Researcher: The target is an HPt domain-containing protein from Fodinibius, possibly just one domain of it, and the binder is an antibody Fv.

Target: MTDLSYLREIAMGDDSIVIEATEAFLENTPATIENIQKYYKDGEWQKLYKQAHKIKPNLKYMGMERAHELILDIEEQANTGKISDDLGDKISEFCSLNKQALKELSDKIEALKA

Starting Fv: VH: QVQLVQSGAEVKKPGASVKVSCKASGYTFTKSYIHWVRQAPGQGLEYMGWIDAGDGETNYAQKFQGRVTMTRDTSISTVYMEVRRLRSDDTAVYYCATQYIFDIVWGQGTLVTVSS VL: DIVMTQSPSSLSASVGDRVTITCRASQNIESDLHWYQHEPGKAPKLLIYAASKLAGGVTSRFSGSGSGTDFTLTISTLQPEDFATYYCLQSDEDPFTFGGGTKVDIK

Where is the site?

Modeller: It is mostly helical, with hydrophobic residues such as I10, A21 and Y61 alongside the charged E20, K50, K54 and K60. All structures and outcomes here are computed, not measured. Numbering is sequential along each chain. Binder residues carry HC (heavy chain) or LC (light chain), and unmarked residues are the target's.

Researcher: What does HC K31N + HC I104M do?

Modeller: It outperforms the start in silico and becomes the current lead. HC residue 31 moves from Y6 to K60, while HC residue 104 has no stable contact either way. The pose shifts, so HC Y33 gains a hydrogen bond to H53 and HC Y27 leaves Y6 and I10. Neither mutation can be credited alone.

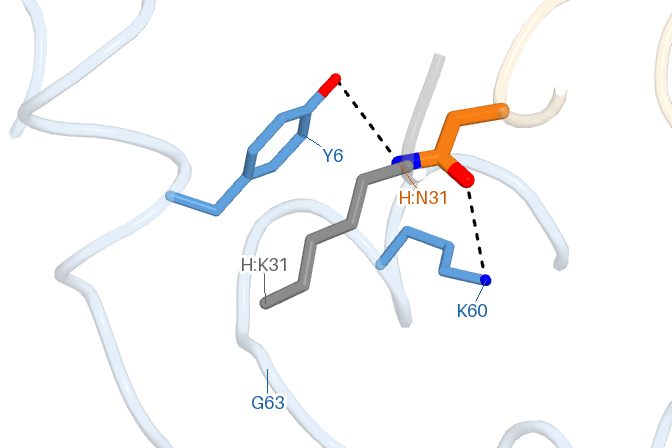
HC K31N near Y6, K60 and G63, with the old side chain gray, the new one orange and target residues blue. Only one of the repeated predictions is pictured each time, with dashes for its possible hydrogen bonds; some don't hold up in repeat predictions, and the text doesn't count them.

Researcher: And HC N31K + LC E93D?

Modeller: The predicted effect is strongly negative. The original residues rest against K60 and K50, respectively, but the variant has no reliable pose, leaving the cause unclear.

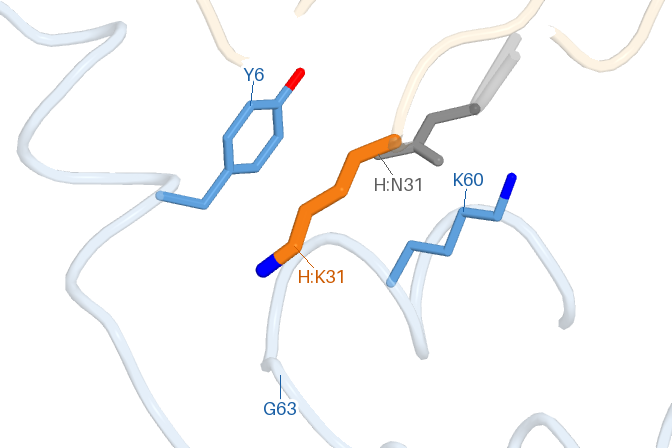
HC N31K with Y6, K60 and G63.

Researcher: How about HC I101F + LC A55K?

Modeller: Predicted affinity increases, making this the current lead. In CDR-H3, the isoleucine touched L7, I10 and A21, whereas the phenylalanine sits among A21, F25, N58, Y61 and M62, plausibly filling a largely hydrophobic pocket. LC K55 adds a salt bridge to E20 where alanine had no lasting contact. Either could contribute.

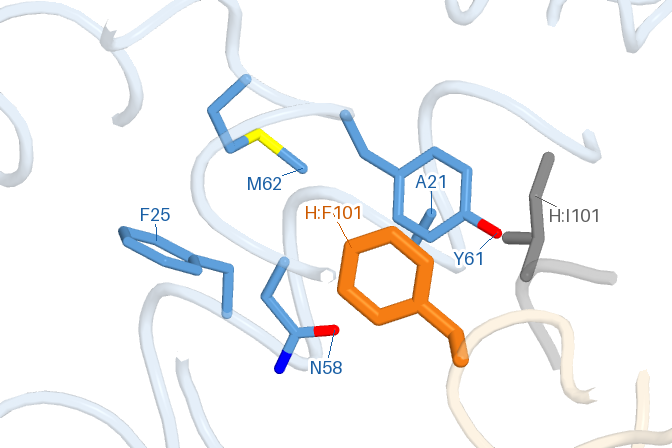
HC I101F among A21, F25, N58, Y61 and M62, with the old binder overlaid on the new pose.

Researcher: What follows from HC Y100Q + LC S91Y?

Modeller: The pair is predicted to impair binding. HC Y100 covered L7, I10, I17 and Y61, while glutamine offers only a hydrogen bond to Y61. LC Y91 leans on K54, but that probably cannot replace the lost hydrophobic contact.

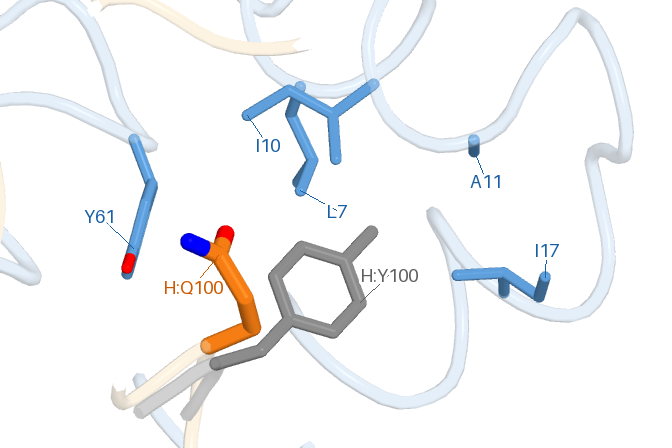
HC Y100Q beside L7, I10, I17 and Y61.

Researcher: Take HC N31Y + HC W50H.

Modeller: Predicted affinity is essentially unchanged, so the current lead stays. HC Y31 reaches Y6 and Y61 as well as K60, and HC H50 hydrogen bonds to H53 where tryptophan lay against it.

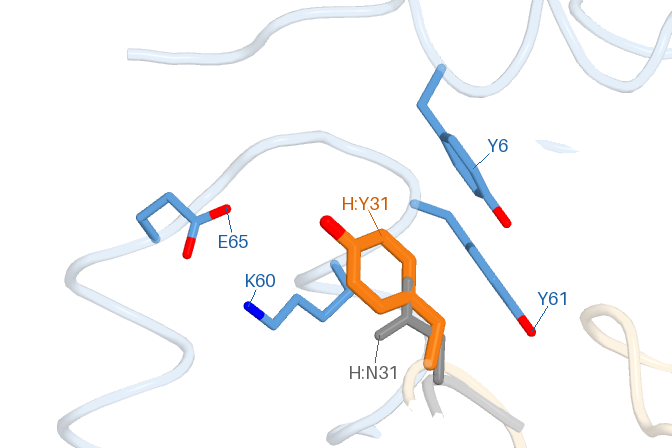
HC N31Y with Y6, K60 and Y61.

Researcher: What about HC F101K + LC K55L?

Modeller: It underperforms badly in silico, with no trustworthy pose. The pocket's aromatic ring and the E20 salt bridge both go, and burying a lysine there would likely be costly.

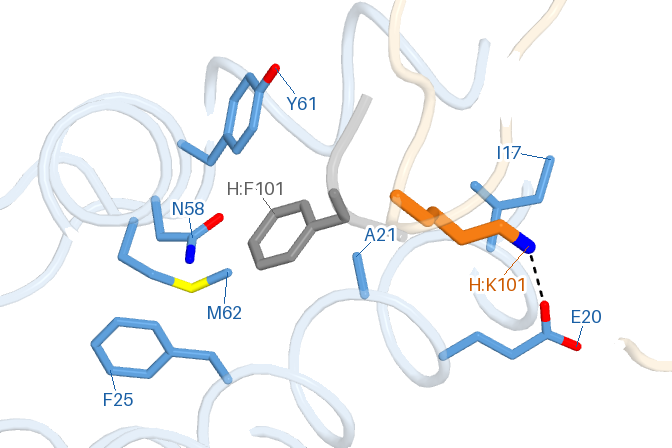
HC F101K near A21, F25, Y61 and M62.

Researcher: And HC D52Y + HC F101L?

Modeller: Predicted affinity decreases sharply. HC Y52 still touches K56 but cannot form the aspartate's salt bridge. HC L101 contacts only L7 and Y61, suggesting a poorly filled pocket.

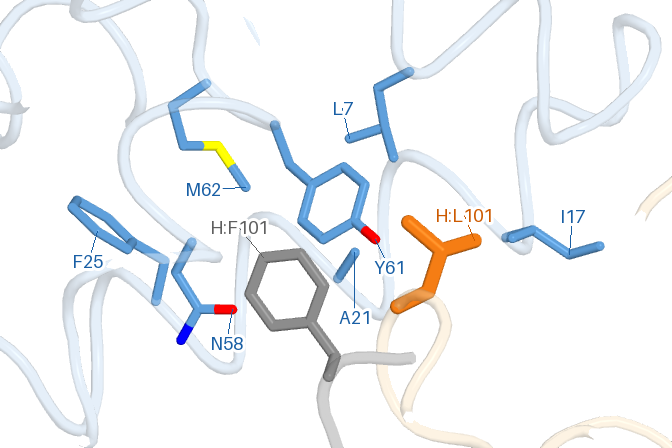
HC F101L with L7, A21, F25 and Y61.

Researcher: How does the trial of HC E57P + LC S91F go?

Modeller: The predicted effect is neutral, and neither is kept. Proline gives up a hydrogen bond to the target's Y49 but removes a negative charge near E75, which may balance out. LC residue 91 only grazes K54 either way.

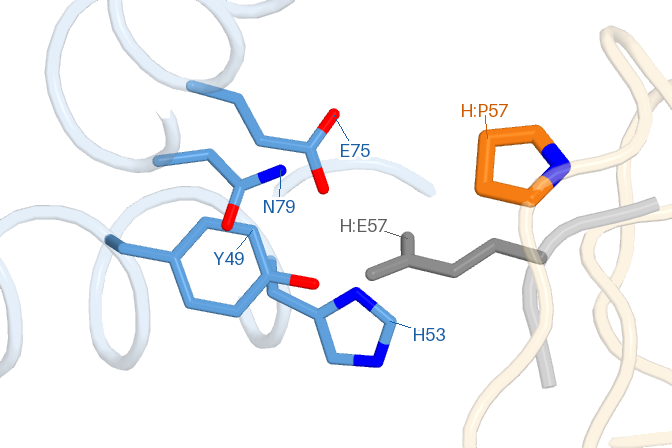
HC E57P near target Y49, H53 and E75.

Researcher: Consider HC Y33F + LC Y49S.

Modeller: This is computed to be highly unfavorable, and the pose is uncertain. HC Y33 hydrogen bonded to H53's side chain and backbone, which phenylalanine cannot do without a hydroxyl. LC Y49 only brushed E20, but its loss may matter too.

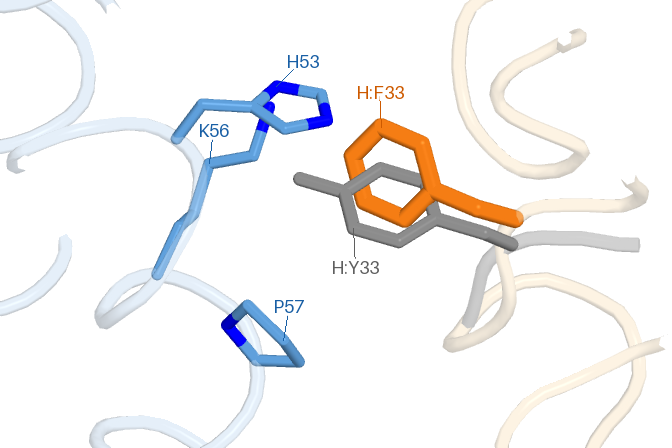
HC Y33F with H53, K56 and P57.

Researcher: What of HC T28S + HC F102L?

Modeller: The predicted effect is strongly negative. HC S28 keeps its Y6 contacts and adds a hydrogen bond, while HC L102 retains A24 but loses N28. HC Y100 also leaves I17 and HC F101 leaves N58, hinting that CDR-H3 sits less snugly.

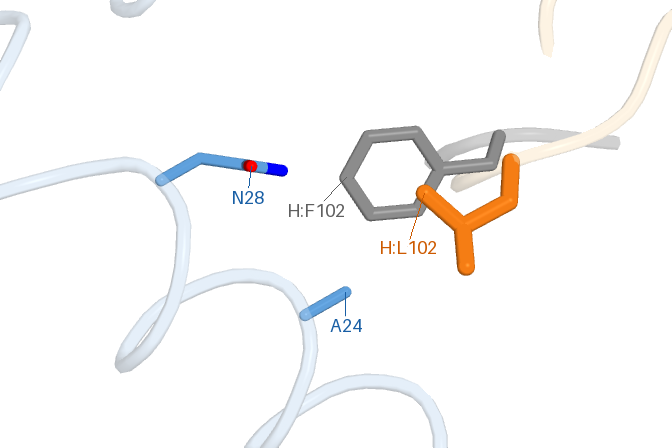
HC F102L beside A24 and N28.

Researcher: And HC S32G + HC F101V?

Modeller: It underperforms the current lead in silico. Glycine loses a faint touch on Y61, and valine keeps only A21, probably being too short to span the pocket.

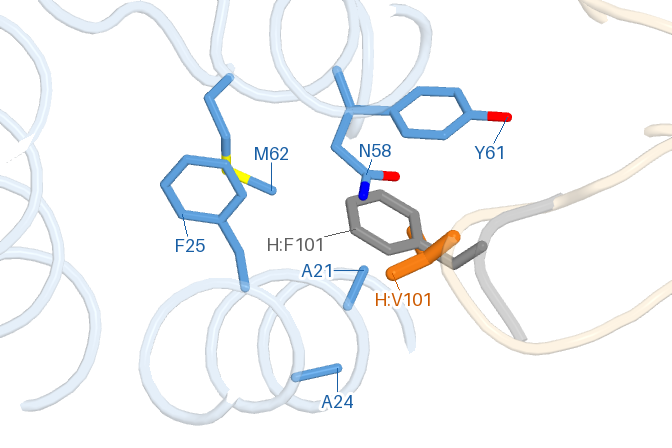
HC F101V with A21, F25, Y61 and M62.

Researcher: What happens with HC Y27W + LC Y49W?

Modeller: Predicted affinity decreases. LC W49 reaches A24 and N28, but HC W27 only skims I10, where tyrosine was seated. HC Q99 also loses its backbone hydrogen bond to Y61, so the larger rings may disturb the fit.

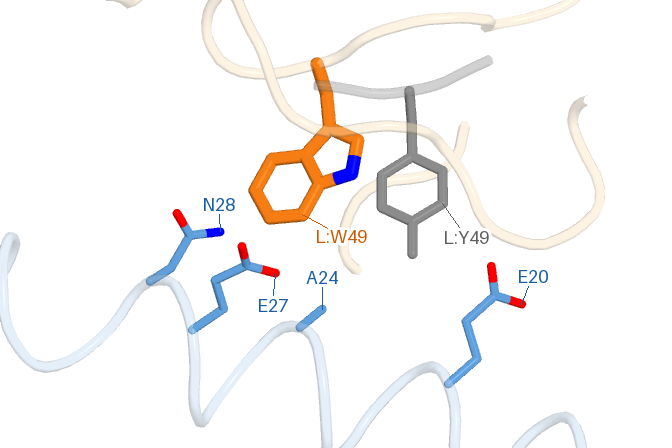
LC Y49W near E20, A24 and N28.

Researcher: How about HC Y33M + LC S91G?

Modeller: The pair is predicted to impair binding severely. Methionine still touches H53 but loses the hydrogen bonds, along with K56 and P57. LC residue 91 remains marginal, so the tyrosine's loss is the likelier cause.

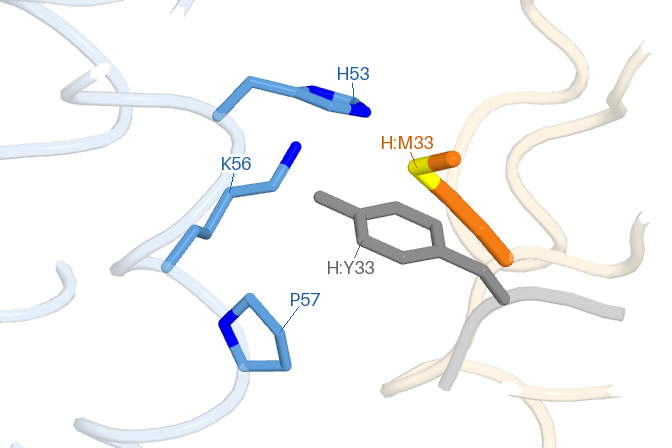
HC Y33M with H53, K56 and P57.

Researcher: And HC N31Y + HC Q99D?

Modeller: This is computed to be unfavorable. HC Y31 again spans Y6, K60 and Y61, while HC D99 loses the backbone hydrogen bond to Y61. Since HC N31Y appeared in a neutral trial, the aspartate is more suspect.

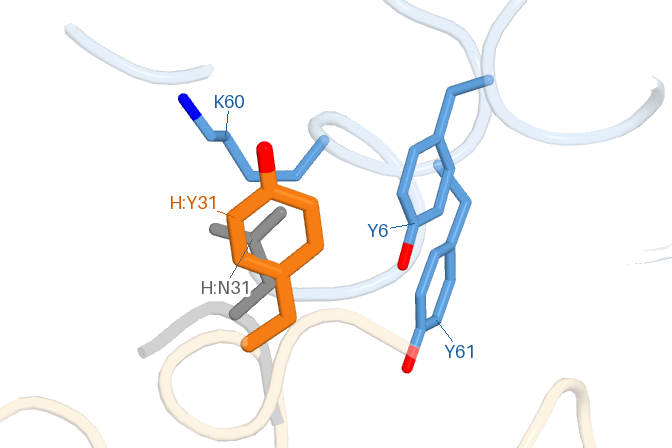
HC N31Y against Y6, K60 and Y61.

Researcher: What does HC N31K + HC Q99S give?

Modeller: Predicted affinity increases greatly, and this becomes the current lead. HC K31 returns to Y6, and HC S99 keeps the backbone hydrogen bond to Y61. The pose shifts: HC V2 gains I10 and M12 and HC Y27 regains Y6, though HC Y33 loses its bonds to H53. HC N31K fared poorly earlier, so its effect appears to depend on the accompanying residues.

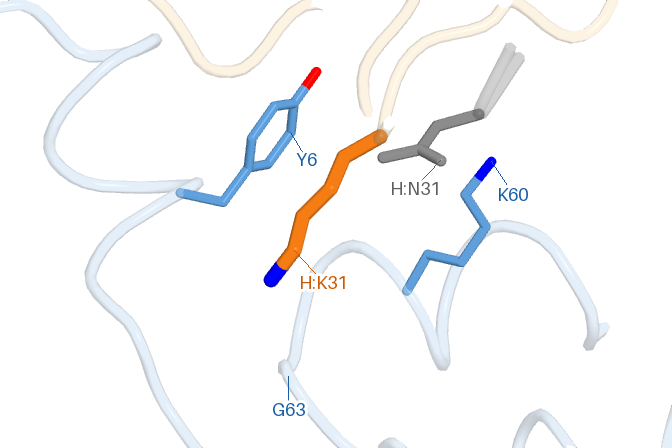
HC N31K beside Y6, K60 and G63.

Researcher: What about HC Y33A + HC F101I?

Modeller: The predicted effect is negative. Alanine gives up the tyrosine's contact with P57. Isoleucine keeps A21, N58 and Y61 but loses L7, F25 and M62, so both seem to cover less of the target.

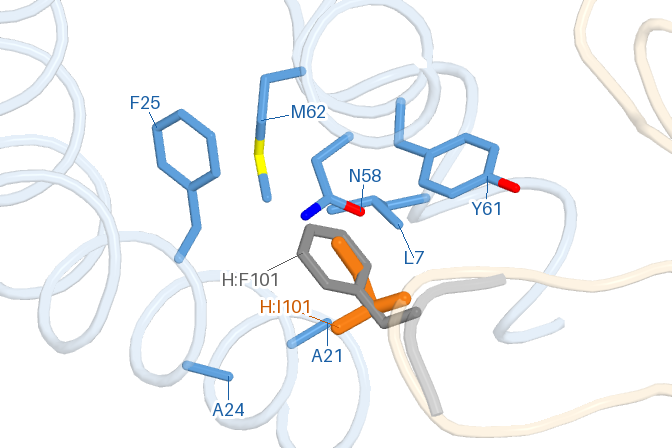
HC F101I among L7, A21, F25, Y61 and M62.

Researcher: And HC F101I + HC F102Y?

Modeller: It roughly ties the current lead in silico and is not kept. Isoleucine loses the same contacts, but HC Y102 rests on A24 and hydrogen bonds to N28, both of which phenylalanine only grazed. That may compensate, or the isoleucine may cost little.

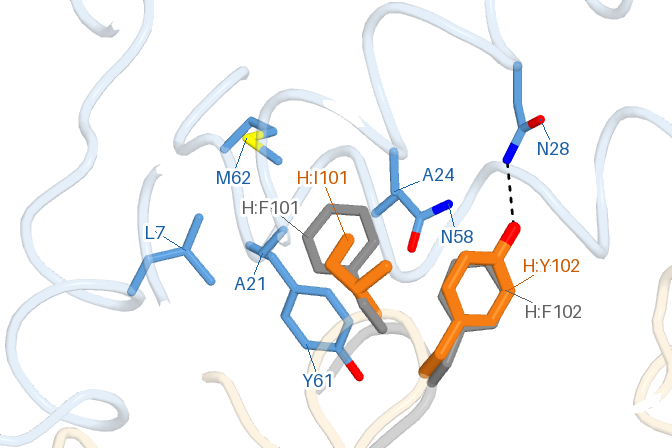
HC F101I + HC F102Y with A21, A24, N28 and Y61.

Researcher: Which design is best overall?

Modeller: The current lead, carrying HC Q99S + HC I101F + HC I104M + LC A55K, with HC K31 restored. It far outperforms the start in silico, and its interface is confidently predicted.

Final Fv: VH: QVQLVQSGAEVKKPGASVKVSCKASGYTFTKSYIHWVRQAPGQGLEYMGWIDAGDGETNYAQKFQGRVTMTRDTSISTVYMEVRRLRSDDTAVYYCATSYFFDMVWGQGTLVTVSS VL: DIVMTQSPSSLSASVGDRVTITCRASQNIESDLHWYQHEPGKAPKLLIYAASKLKGGVTSRFSGSGSGTDFTLTISTLQPEDFATYYCLQSDEDPFTFGGGTKVDIK

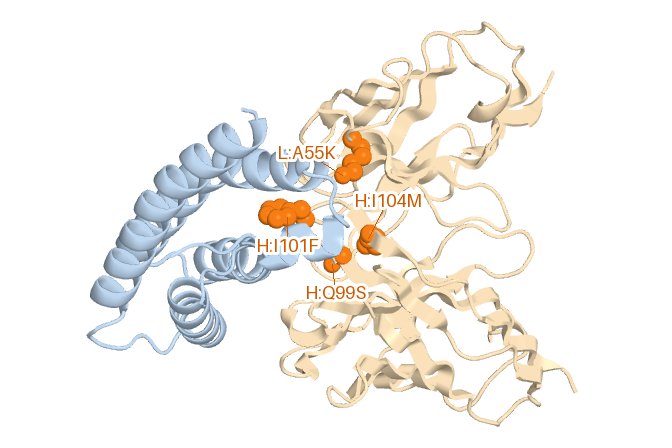
The final complex, with the target pale blue, the binder pale orange and side chains differing from the start as orange spheres.

Researcher: What does this target want from a binder?

Modeller: The predictions favor a hydrophobic core from CDR-H3, with HC F101 among A21, F25, Y61 and M62 and HC Y100 over I10 and I17. Beside them, a small, uncharged HC S99 bonds to Y61 through the backbone. They also favor tyrosine at HC 27 against Y6 and I10, tyrosine at HC 33 near P57, and an aromatic ring at HC 102.

Around that core, the favored design pairs opposite charges: LC K55 with E20, LC D32 and LC D92 with K54, and HC D52 with K60.

Although mutations came in pairs, the predictions argue against lysine, leucine or valine at HC 101, glutamine at HC 100, aspartate at HC 99, and replacing HC Y33.